The target is a DOMON-like domain-containing protein from an unclassified Cyanobium: MARHPFELVPFPDPTPTDSTASGPTTALTNPKLTIQGQLSLDPREQGGPALELLIELTTAAGHPGLEALLIPEAQATPGAPRRDGLWEHTCLECFVAPAGQPSYLEFNLCPDGAWNVYALEGYRQGLKPAAGFDALPFDCQRSASALSLSLRCQLPEAWATATAFDWQVSAVLEQRGGLLSYWALRHPAGAADFHARPQWTQASPL

The starting binder is a 114-residue nanobody: QVQLVETGGGLVQPGGSLRLSCTASGFTFDGGSMTWYRQAPGKQRELVAVIKWYSGETNYTDSVRGRFTISRDNTKNMVYLQMNSLKPEDTAVYYCNVDFGGSWGQGTQVTVSS

Structure prediction before any mutation:
């Protein structure tokens, strides 16, 4: 069973003249915020591989912690249905596809328990709710200094014969005032674009 | 590449109004937010208003709430800032930005003076 550790990096702020801090950079791109985790893809005797995803967002002890973030509160809606638009607020995301295949899944996981899984036919093409996902159980726990999320689910049966996968992990963090910051394994030049397949981790074997 | 063009600035008297426009091109609007920022001489650039592209939800800094209105036209890829009851403290260069894009336009000057 291969585990793939990762750390997310923030999309850099544009700076027209001098410092990285001179613009409207109140986003949590400062060095006190870390988003780390691990991903594994485990083959199954039947059906598609099992996806495990662990993400932890932490701040250093003695600093303001997560108070600058707007993190949706959970628990009023157990077993929540799919919801669109989760990326406009704090949202953890995962993209996964068999290596060499243009189609992929996008997982959106909100700390309040809301979720969606989209199927795409290619780069930003043909987006629709993915079949085979009636529920998406994941655990999300929060303290003053950490937000952690764990997901375990089975990928589609059509992927049972795939031997390697491309994947991306990303986050959208909303701060007070509504400003969003964008985090991923890597970003393409010029924009935060989580769908940009060249920036994913390529061809991870099972 | 994202390109942003701000227009609509000018000289107005206190209590006056202006409407700023921002044309955005070079990307597909599929999520995120559009923002207005401003920078007065000798000061840091500050957030003014945010609009969420998908839902239309808005947020404002306290000093402009109730006086300024951010809006969007998805069919024209445009964002607007209606500024009413202008004060000398609103004098600044105003910039629009997309949170997921990496560039700034040249901005549009707003001067509030009697």
């Amino acid at each position: 069973m291969a585990r793939h550790p990762f750390e997310l990096v923030p999309f850099p702020d544009p700076t027209p003249t001098d410092s990285t801090a001179s613009g409207p950079t109140t986003a949590l791109t400062n060095p006190k915020l870390t988003i780390q985790g691990q991903l594994s893809l485990d083959p199954r005797e039947q059906g598609g591989p099992a996806l495990e995803l662990l993400i932890e967002l932490t701040t250093a002890a003695g600093h303001p912690g997560l108070e600058a973030l707007l993190i949706p509160e959970a628990q009023a809606t157990p077993g929540a249905p799919r919801r669109d638009g989760l990326w406009e607020h704090t949202c953890l995301e995962c993209f996964v596809a068999p290596a060499g295949q243009p189609s992929y899944l996008e997982f959106n996981l909100c700390p309040d328990g809301a979720w969606n899984v989209y199927a795409l036919e290619g780069y930003r093409q043909g987006l629709k709710p993915a079949a085979g996902f009636d529920a998406l159980p994941f655990d999300c726990q929060r303290s003053a200094s950490a937000l952690s999320l764990s997901l375990r689910c089975q990928l589609p049966e059509a992927w049972a014969t795939a031997t390697a996968f491309d994947w991306q992990v990303s986050a959208v963090l909303e701060q007070r005032g509504g400003l969003l910051s964008y985090w991923a394994l890597r970003h393409p030049a010029g924009a935060a674009d989580f769908h940009a397949r060249p920036q994913w981790t390529q061809a991870s074997p099972l | 590449q994202v390109q942003l063009v701000e227009t609509g600035g000018g000289l107005v008297q206190p209590g006056g109004s202006l409407r700023l426009s921002c044309t955005a091109s070079g990307f597909t609007f599929d999520g995120g937010s559009m923002t207005w920022y401003r920078q007065a001489p000798g000061k840091q650039r500050e957030l003014v208003a945010v609009i969420k592209w998908y839902s239309g939800e808005t947020n404002y800094t306290d000093s402009v709430r109730g006086r300024f209105t951010i809006s969007r036209d998805n069919t024209k890829n445009m964002v607007y800032l209606q500024m009413n009851s202008l004060k000398p403290e609103d004098t600044a260069v105003y910039y629009c930005n997309v949170d997921f894009g990496g560039s700034w336009g040249q901005g549009t000057q707003v001067t509030v003076s009697s």

The target's site includes helical Trp87 and Glu88, strand residues Glu174, Leu179, Leu180 and Tyr182, and loops around Phe11 and Gly190 to Ala192. Numbering is sequential along each chain, rather than by an antibody scheme.

All structures and outcomes here are computed, not measured, and real binding may differ. Each step makes substitutions in the incumbent, the best binder so far.

Q: Does predicted binding survive Ser33Trp in CDR1 and Phe100Arg in CDR3 intact?

A: No, it weakens sharply, and no reliable binding geometry emerges. Ser33 only grazes the target's Leu180 and Tyr182, while Phe100 rests against Tyr182. Crowding by tryptophan or the new charge could be responsible.

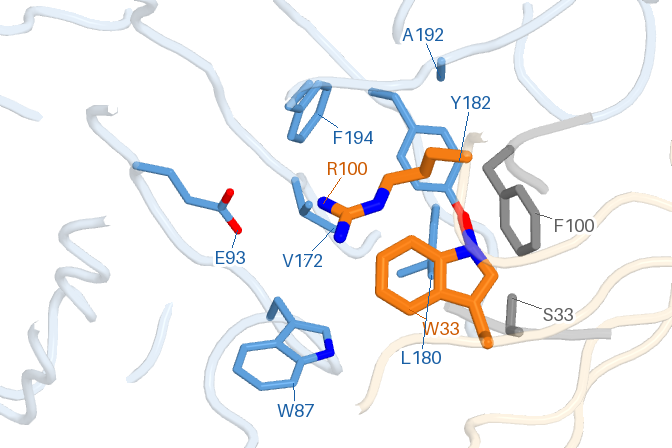
Phe100Arg and Ser33Trp near the target's Leu180, Tyr182 and Ala192, with old side chains gray, new ones orange and target residues blue. Dashes in these pictures mark polar contacts in a single prediction; some don't hold up in repeat predictions, and the text doesn't count them.

Q: Trp53Ser in CDR2 with Asp99Asn in CDR3 would impair recognition. True?

A: True, the prediction is worse. Ser53 keeps the backbone hydrogen bond to the target's Glu88, and Asn99 still engages the target's Leu180 backbone and Tyr182. These unchanged contacts leave the decline unexplained.

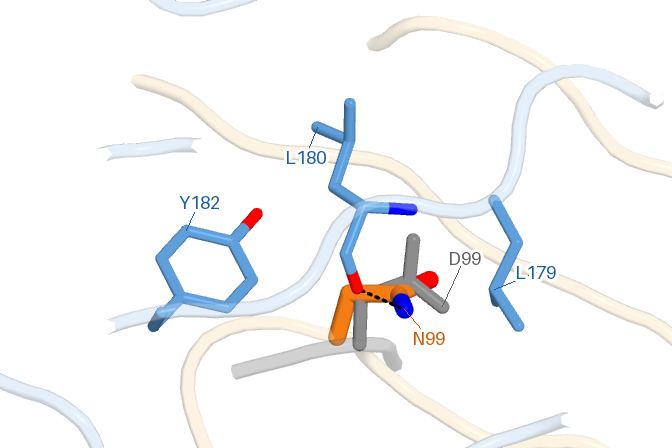
Asp99Asn with the target's Leu179, Leu180 and Tyr182.

Q: Would Gly102Asp in CDR3 change how the binder holds the target?

A: Yes, it is expected to bind more strongly. Aspartate preserves glycine's backbone hydrogen bond to the target's Gly190 and adds packing against Gly190 and Phe11. Having a side chain probably fills unused space. This variant becomes the incumbent.

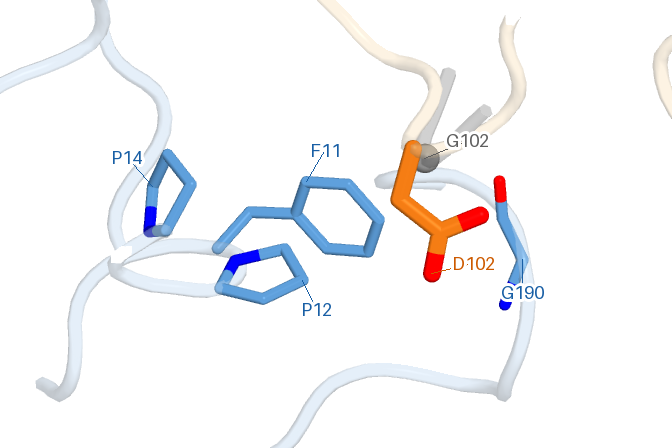
Gly102Asp with the target's Phe11, Pro12 and Gly190.

Q: Are Phe100Ile and Gly101Thr, both in CDR3, predicted to strengthen or weaken binding?

A: To strengthen it, and both carry forward. Like phenylalanine, Ile100 lies against the target's Tyr182 and forms a backbone hydrogen bond with Ala192. Thr101 remains peripheral, while the binder's Asp102 trades packing against the target's Gly190 for Pro12. The two beta-branched residues may steady the loop, but their contributions cannot be separated.

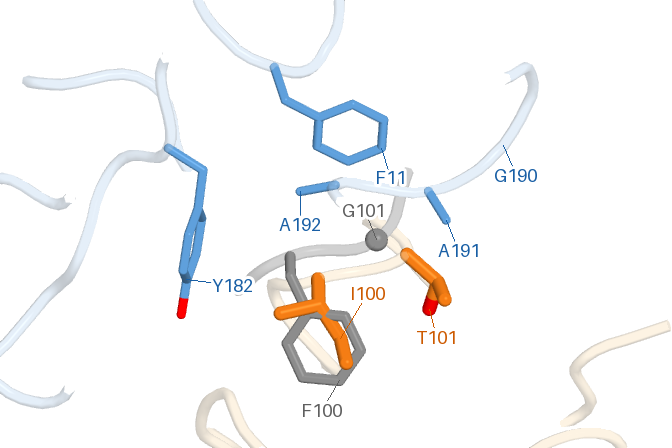
Phe100Ile and Gly101Thr with the target's Phe11, Tyr182 and Ala192.

Q: Quick one: do Ile100Arg and Thr101Gly make the binder bind better?

A: No, predicted binding drops. Arg100 retains isoleucine's contacts but brings positive charge near the target's Arg124, and the binder repositions. Gly101, like threonine, only skims the target. Repulsion or a looser loop could explain the loss.

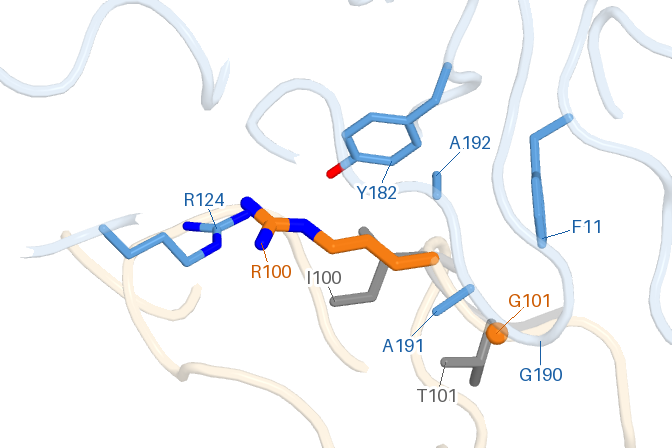
Ile100Arg and Thr101Gly with the target's Arg124, Tyr182 and Ala192.

Q: Following Val50Pro in CDR2 and Asp99Tyr, how does the binder compare with the incumbent?

A: It is predicted to bind far worse. Pro50 gives up valine's snug contact with the target's Gly178 and Leu179. Tyr99 adds hydrophobic contact but loses aspartate's hydrogen bond to the target's Tyr182. The binder moves, and its Lys52 stops packing against the target's Gly178 and Leu180. Proline may also distort the backbone.

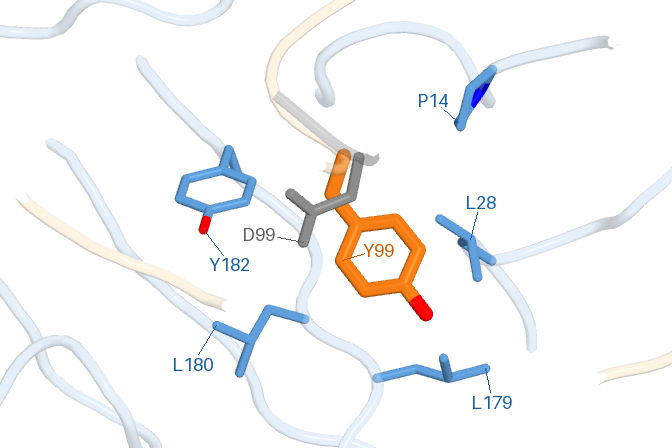
Asp99Tyr with the target's Leu179, Leu180 and Tyr182.

Q: Does modelled binding survive Glu57Leu in CDR2 and Thr101Ile intact?

A: No, it weakens. Leu57 removes a negative charge near the target's Glu174 but forfeits a hydrogen bond to its His89. Ile101 makes no more contact than threonine. The lost bond may outweigh any relief from repulsion.

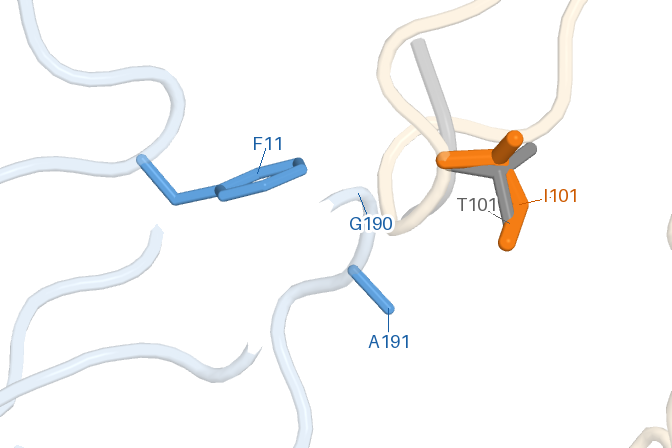
Thr101Ile with the target's Phe11, Gly190 and Ala191.

Q: Asp102Leu would impair recognition. True?

A: Not true; predicted recognition holds steady. Leucine keeps aspartate's contacts with the target's Phe11 and Pro12 and adds Gly190. This suggests the position rewards packing more than charge. Asp102 stays.

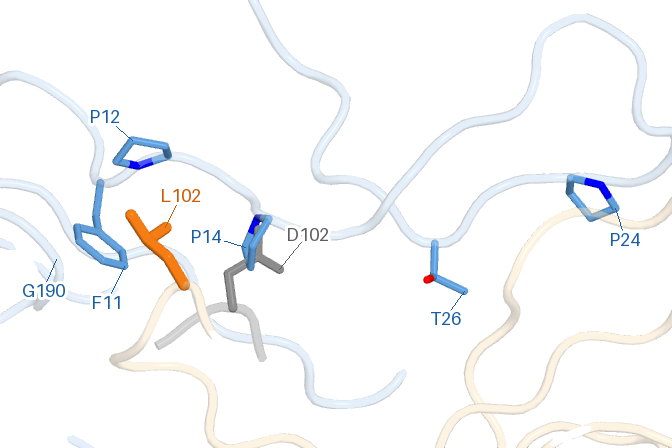
Asp102Leu with the target's Phe11, Pro12 and Gly190.

Q: Would Ser55Thr in CDR2 leave the binder binding any differently?

A: Essentially no differently, by prediction. Both residues carry a hydroxyl, and both hydrogen-bond to the target's Glu88 through backbone and side chain. The extra methyl brings no evident benefit, so Ser55 remains.

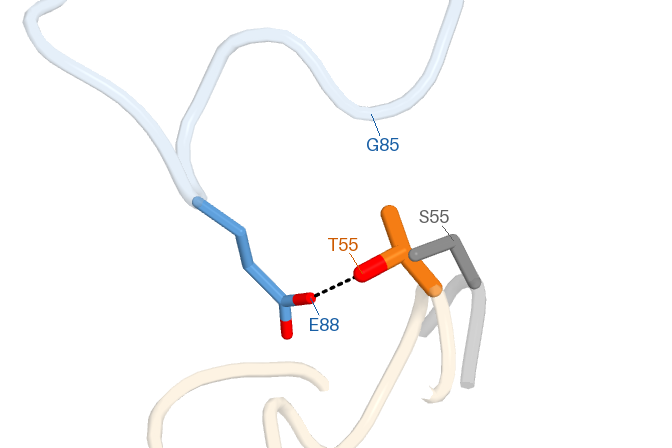
Ser55Thr with the target's Gly85 and Glu88.

Q: Is Tyr54Ser in CDR2 with Asp99Leu predicted to strengthen or weaken binding?

A: To weaken it greatly. Ser54 keeps a backbone hydrogen bond but loses the ring that covers the target's Gly85, Trp87 and Glu88. Leu99 meets the target's Leu179 and abandons Tyr182. Either loss could be costly.

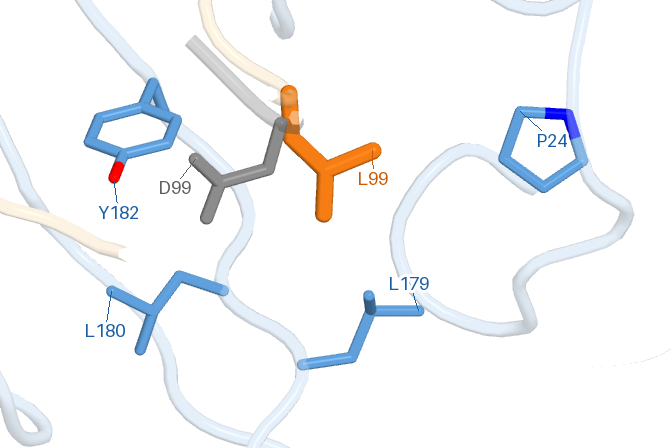
Asp99Leu with the target's Leu179, Leu180 and Tyr182.

Q: Do Asp30Gln and Gly32Met, both in CDR1, improve binding?

A: No, modelled binding is much worse. Asp30's salt bridge to the target's Arg124 disappears, and neither new residue holds a lasting contact. The binder's Glu57 also loses its hydrogen bond to the target's His89. Replacing glycine may reshape the loop.

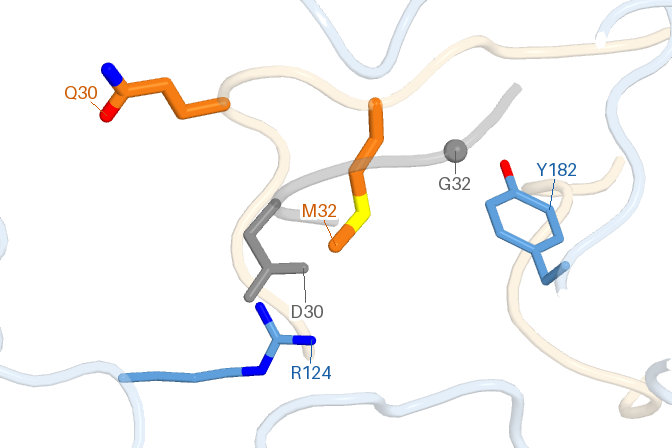
Gly32Met and Asp30Gln with the target's Arg124 and Tyr182.

Q: Following Asp30Val, how does the binder compare with the incumbent?

A: Predicted binding is comparable, and Asp30 stays. Valine only brushes the target's Arg124, so the salt bridge seems dispensable. That points toward Gly32Met as the likelier problem in the previous step.

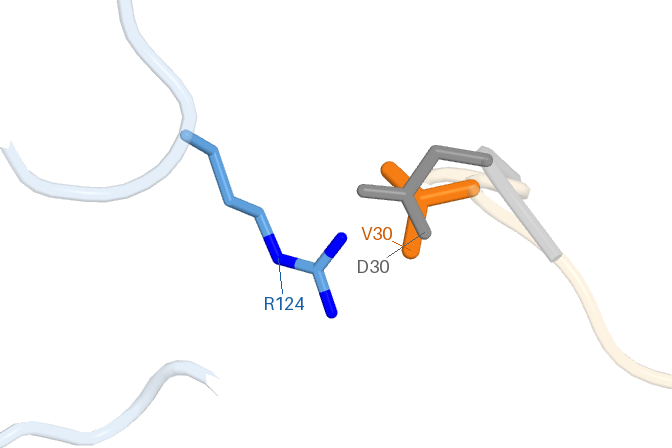
Asp30Val with the target's Arg124.

Q: Does predicted binding survive Ser33Val and Trp53Leu intact?

A: Yes, and it improves, so both join the incumbent. Where serine has little contact, Val33 settles against the target's Leu180, a natural hydrophobic pairing. Leu53 loses the backbone hydrogen bond to the target's Glu88. Valine is the more plausible source of the gain, though it is not tested alone.

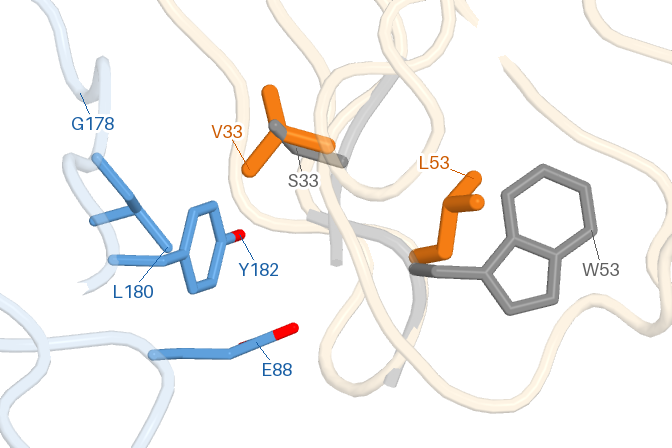
Ser33Val and Trp53Leu with the target's Glu88, Leu180 and Tyr182.

Q: Tyr54Trp with Thr101Phe would impair recognition. True?

A: True, severely: the prediction yields no trustworthy complex. Tyr54 already fits against the target's Trp87 and Glu88, and Thr101 sits lightly beside its Phe11 and Gly190. Either larger side chain might overcrowd its spot.

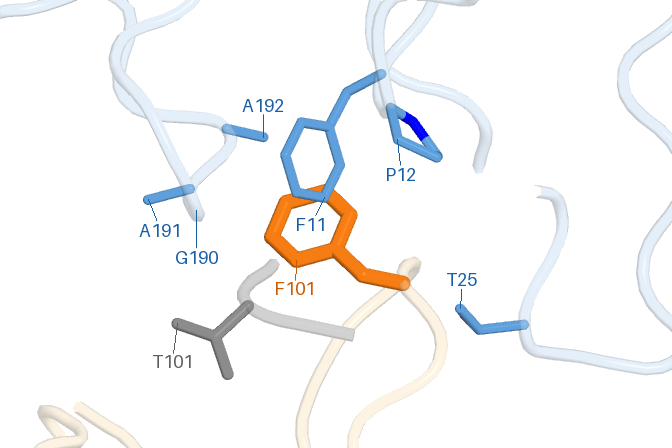
Thr101Phe, with the variant laid onto the earlier design's pose, near the target's Phe11, Gly190 and Ala191.

Q: Would Gly32Tyr and Ser55Arg leave the binder binding any differently?

A: Yes, it is expected to bind far more weakly. Unlike glycine, Tyr32 hydrogen-bonds to the target's Arg124, but Arg55 loses both of serine's bonds to the target's Glu88. Despite its complementary charge, arginine finds no stable partner, perhaps because it is too long. Bulk at binder position 32 may contribute too.

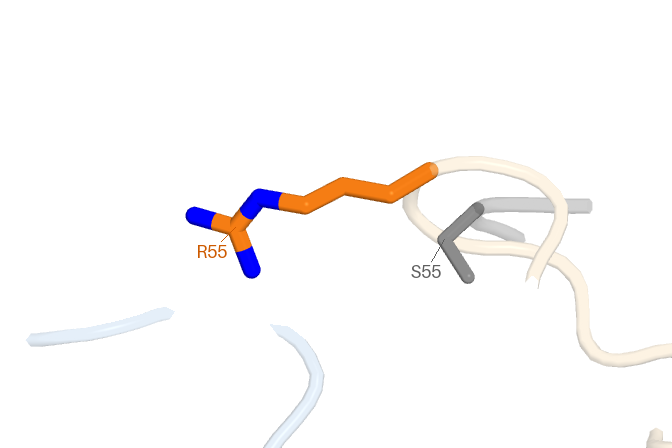
Ser55Arg, with the old binder laid onto the new pose and no target residue close enough to draw.

Q: Is Leu53Gln predicted to strengthen or weaken binding?

A: Neither; it stays about the same, and Leu53 remains. Gln53 restores the backbone hydrogen bond to the target's Glu88, suggesting that this bond counts for little.

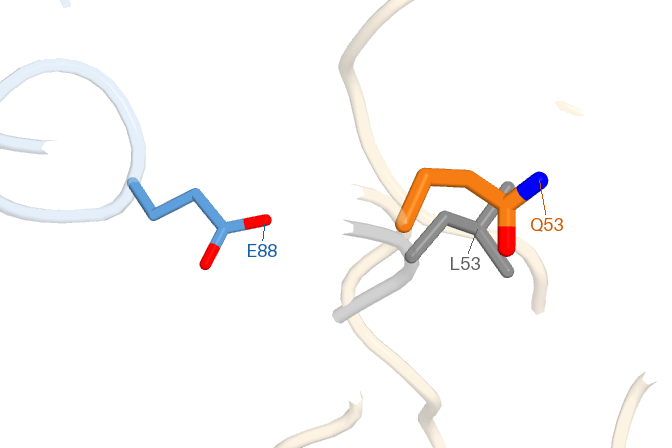
Leu53Gln with the target's Glu88.

The best design carries Ser33Val, Trp53Leu, Phe100Ile, Gly101Thr and Gly102Asp. It is predicted to bind far better than the starting nanobody, with a confidently modelled interface.

Its sequence is: QVQLVETGGGLVQPGGSLRLSCTASGFTFDGGVMTWYRQAPGKQRELVAVIKLYSGETNYTDSVRGRFTISRDNTKNMVYLQMNSLKPEDTAVYYCNVDITDSWGQGTQVTVSS

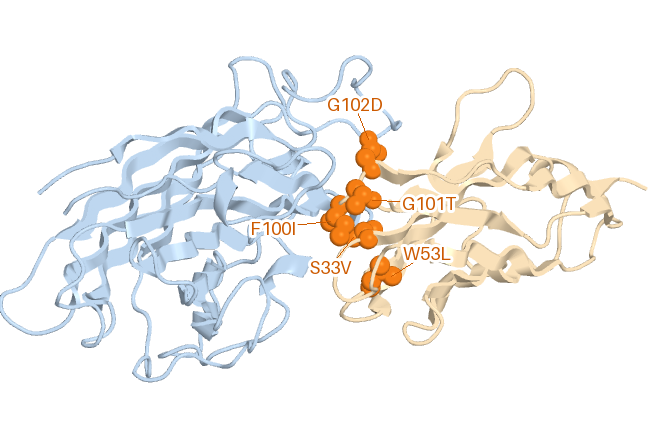
The final complex, with the target pale blue, the binder pale orange and side chains differing from the start as orange spheres.

So what does this target want? Around its Glu88, the predictions favor a binder with Tyr54 for packing, a small hydroxyl side chain at 55, and Lys52, which bonds to the Glu88 backbone and forms a salt bridge with the target's Glu174. Along the target's Leu179, Leu180 and Tyr182, they favor compact hydrophobic binder residues (Val50, Val33 and Ile100), with Asp99 supplying a hydrogen bond. In the rest of CDR3, they favor threonine at 101 and either aspartate or leucine over glycine at 102. Binder positions 30 and 53 look more forgiving.

The warnings all come from paired substitutions, so individual blame is uncertain. Still, the predictions argue against bulky residues at binder positions 32, 33 and 101, proline at 50, leucine at 57, arginine at 55 or 100, and replacing Tyr54 or Asp99.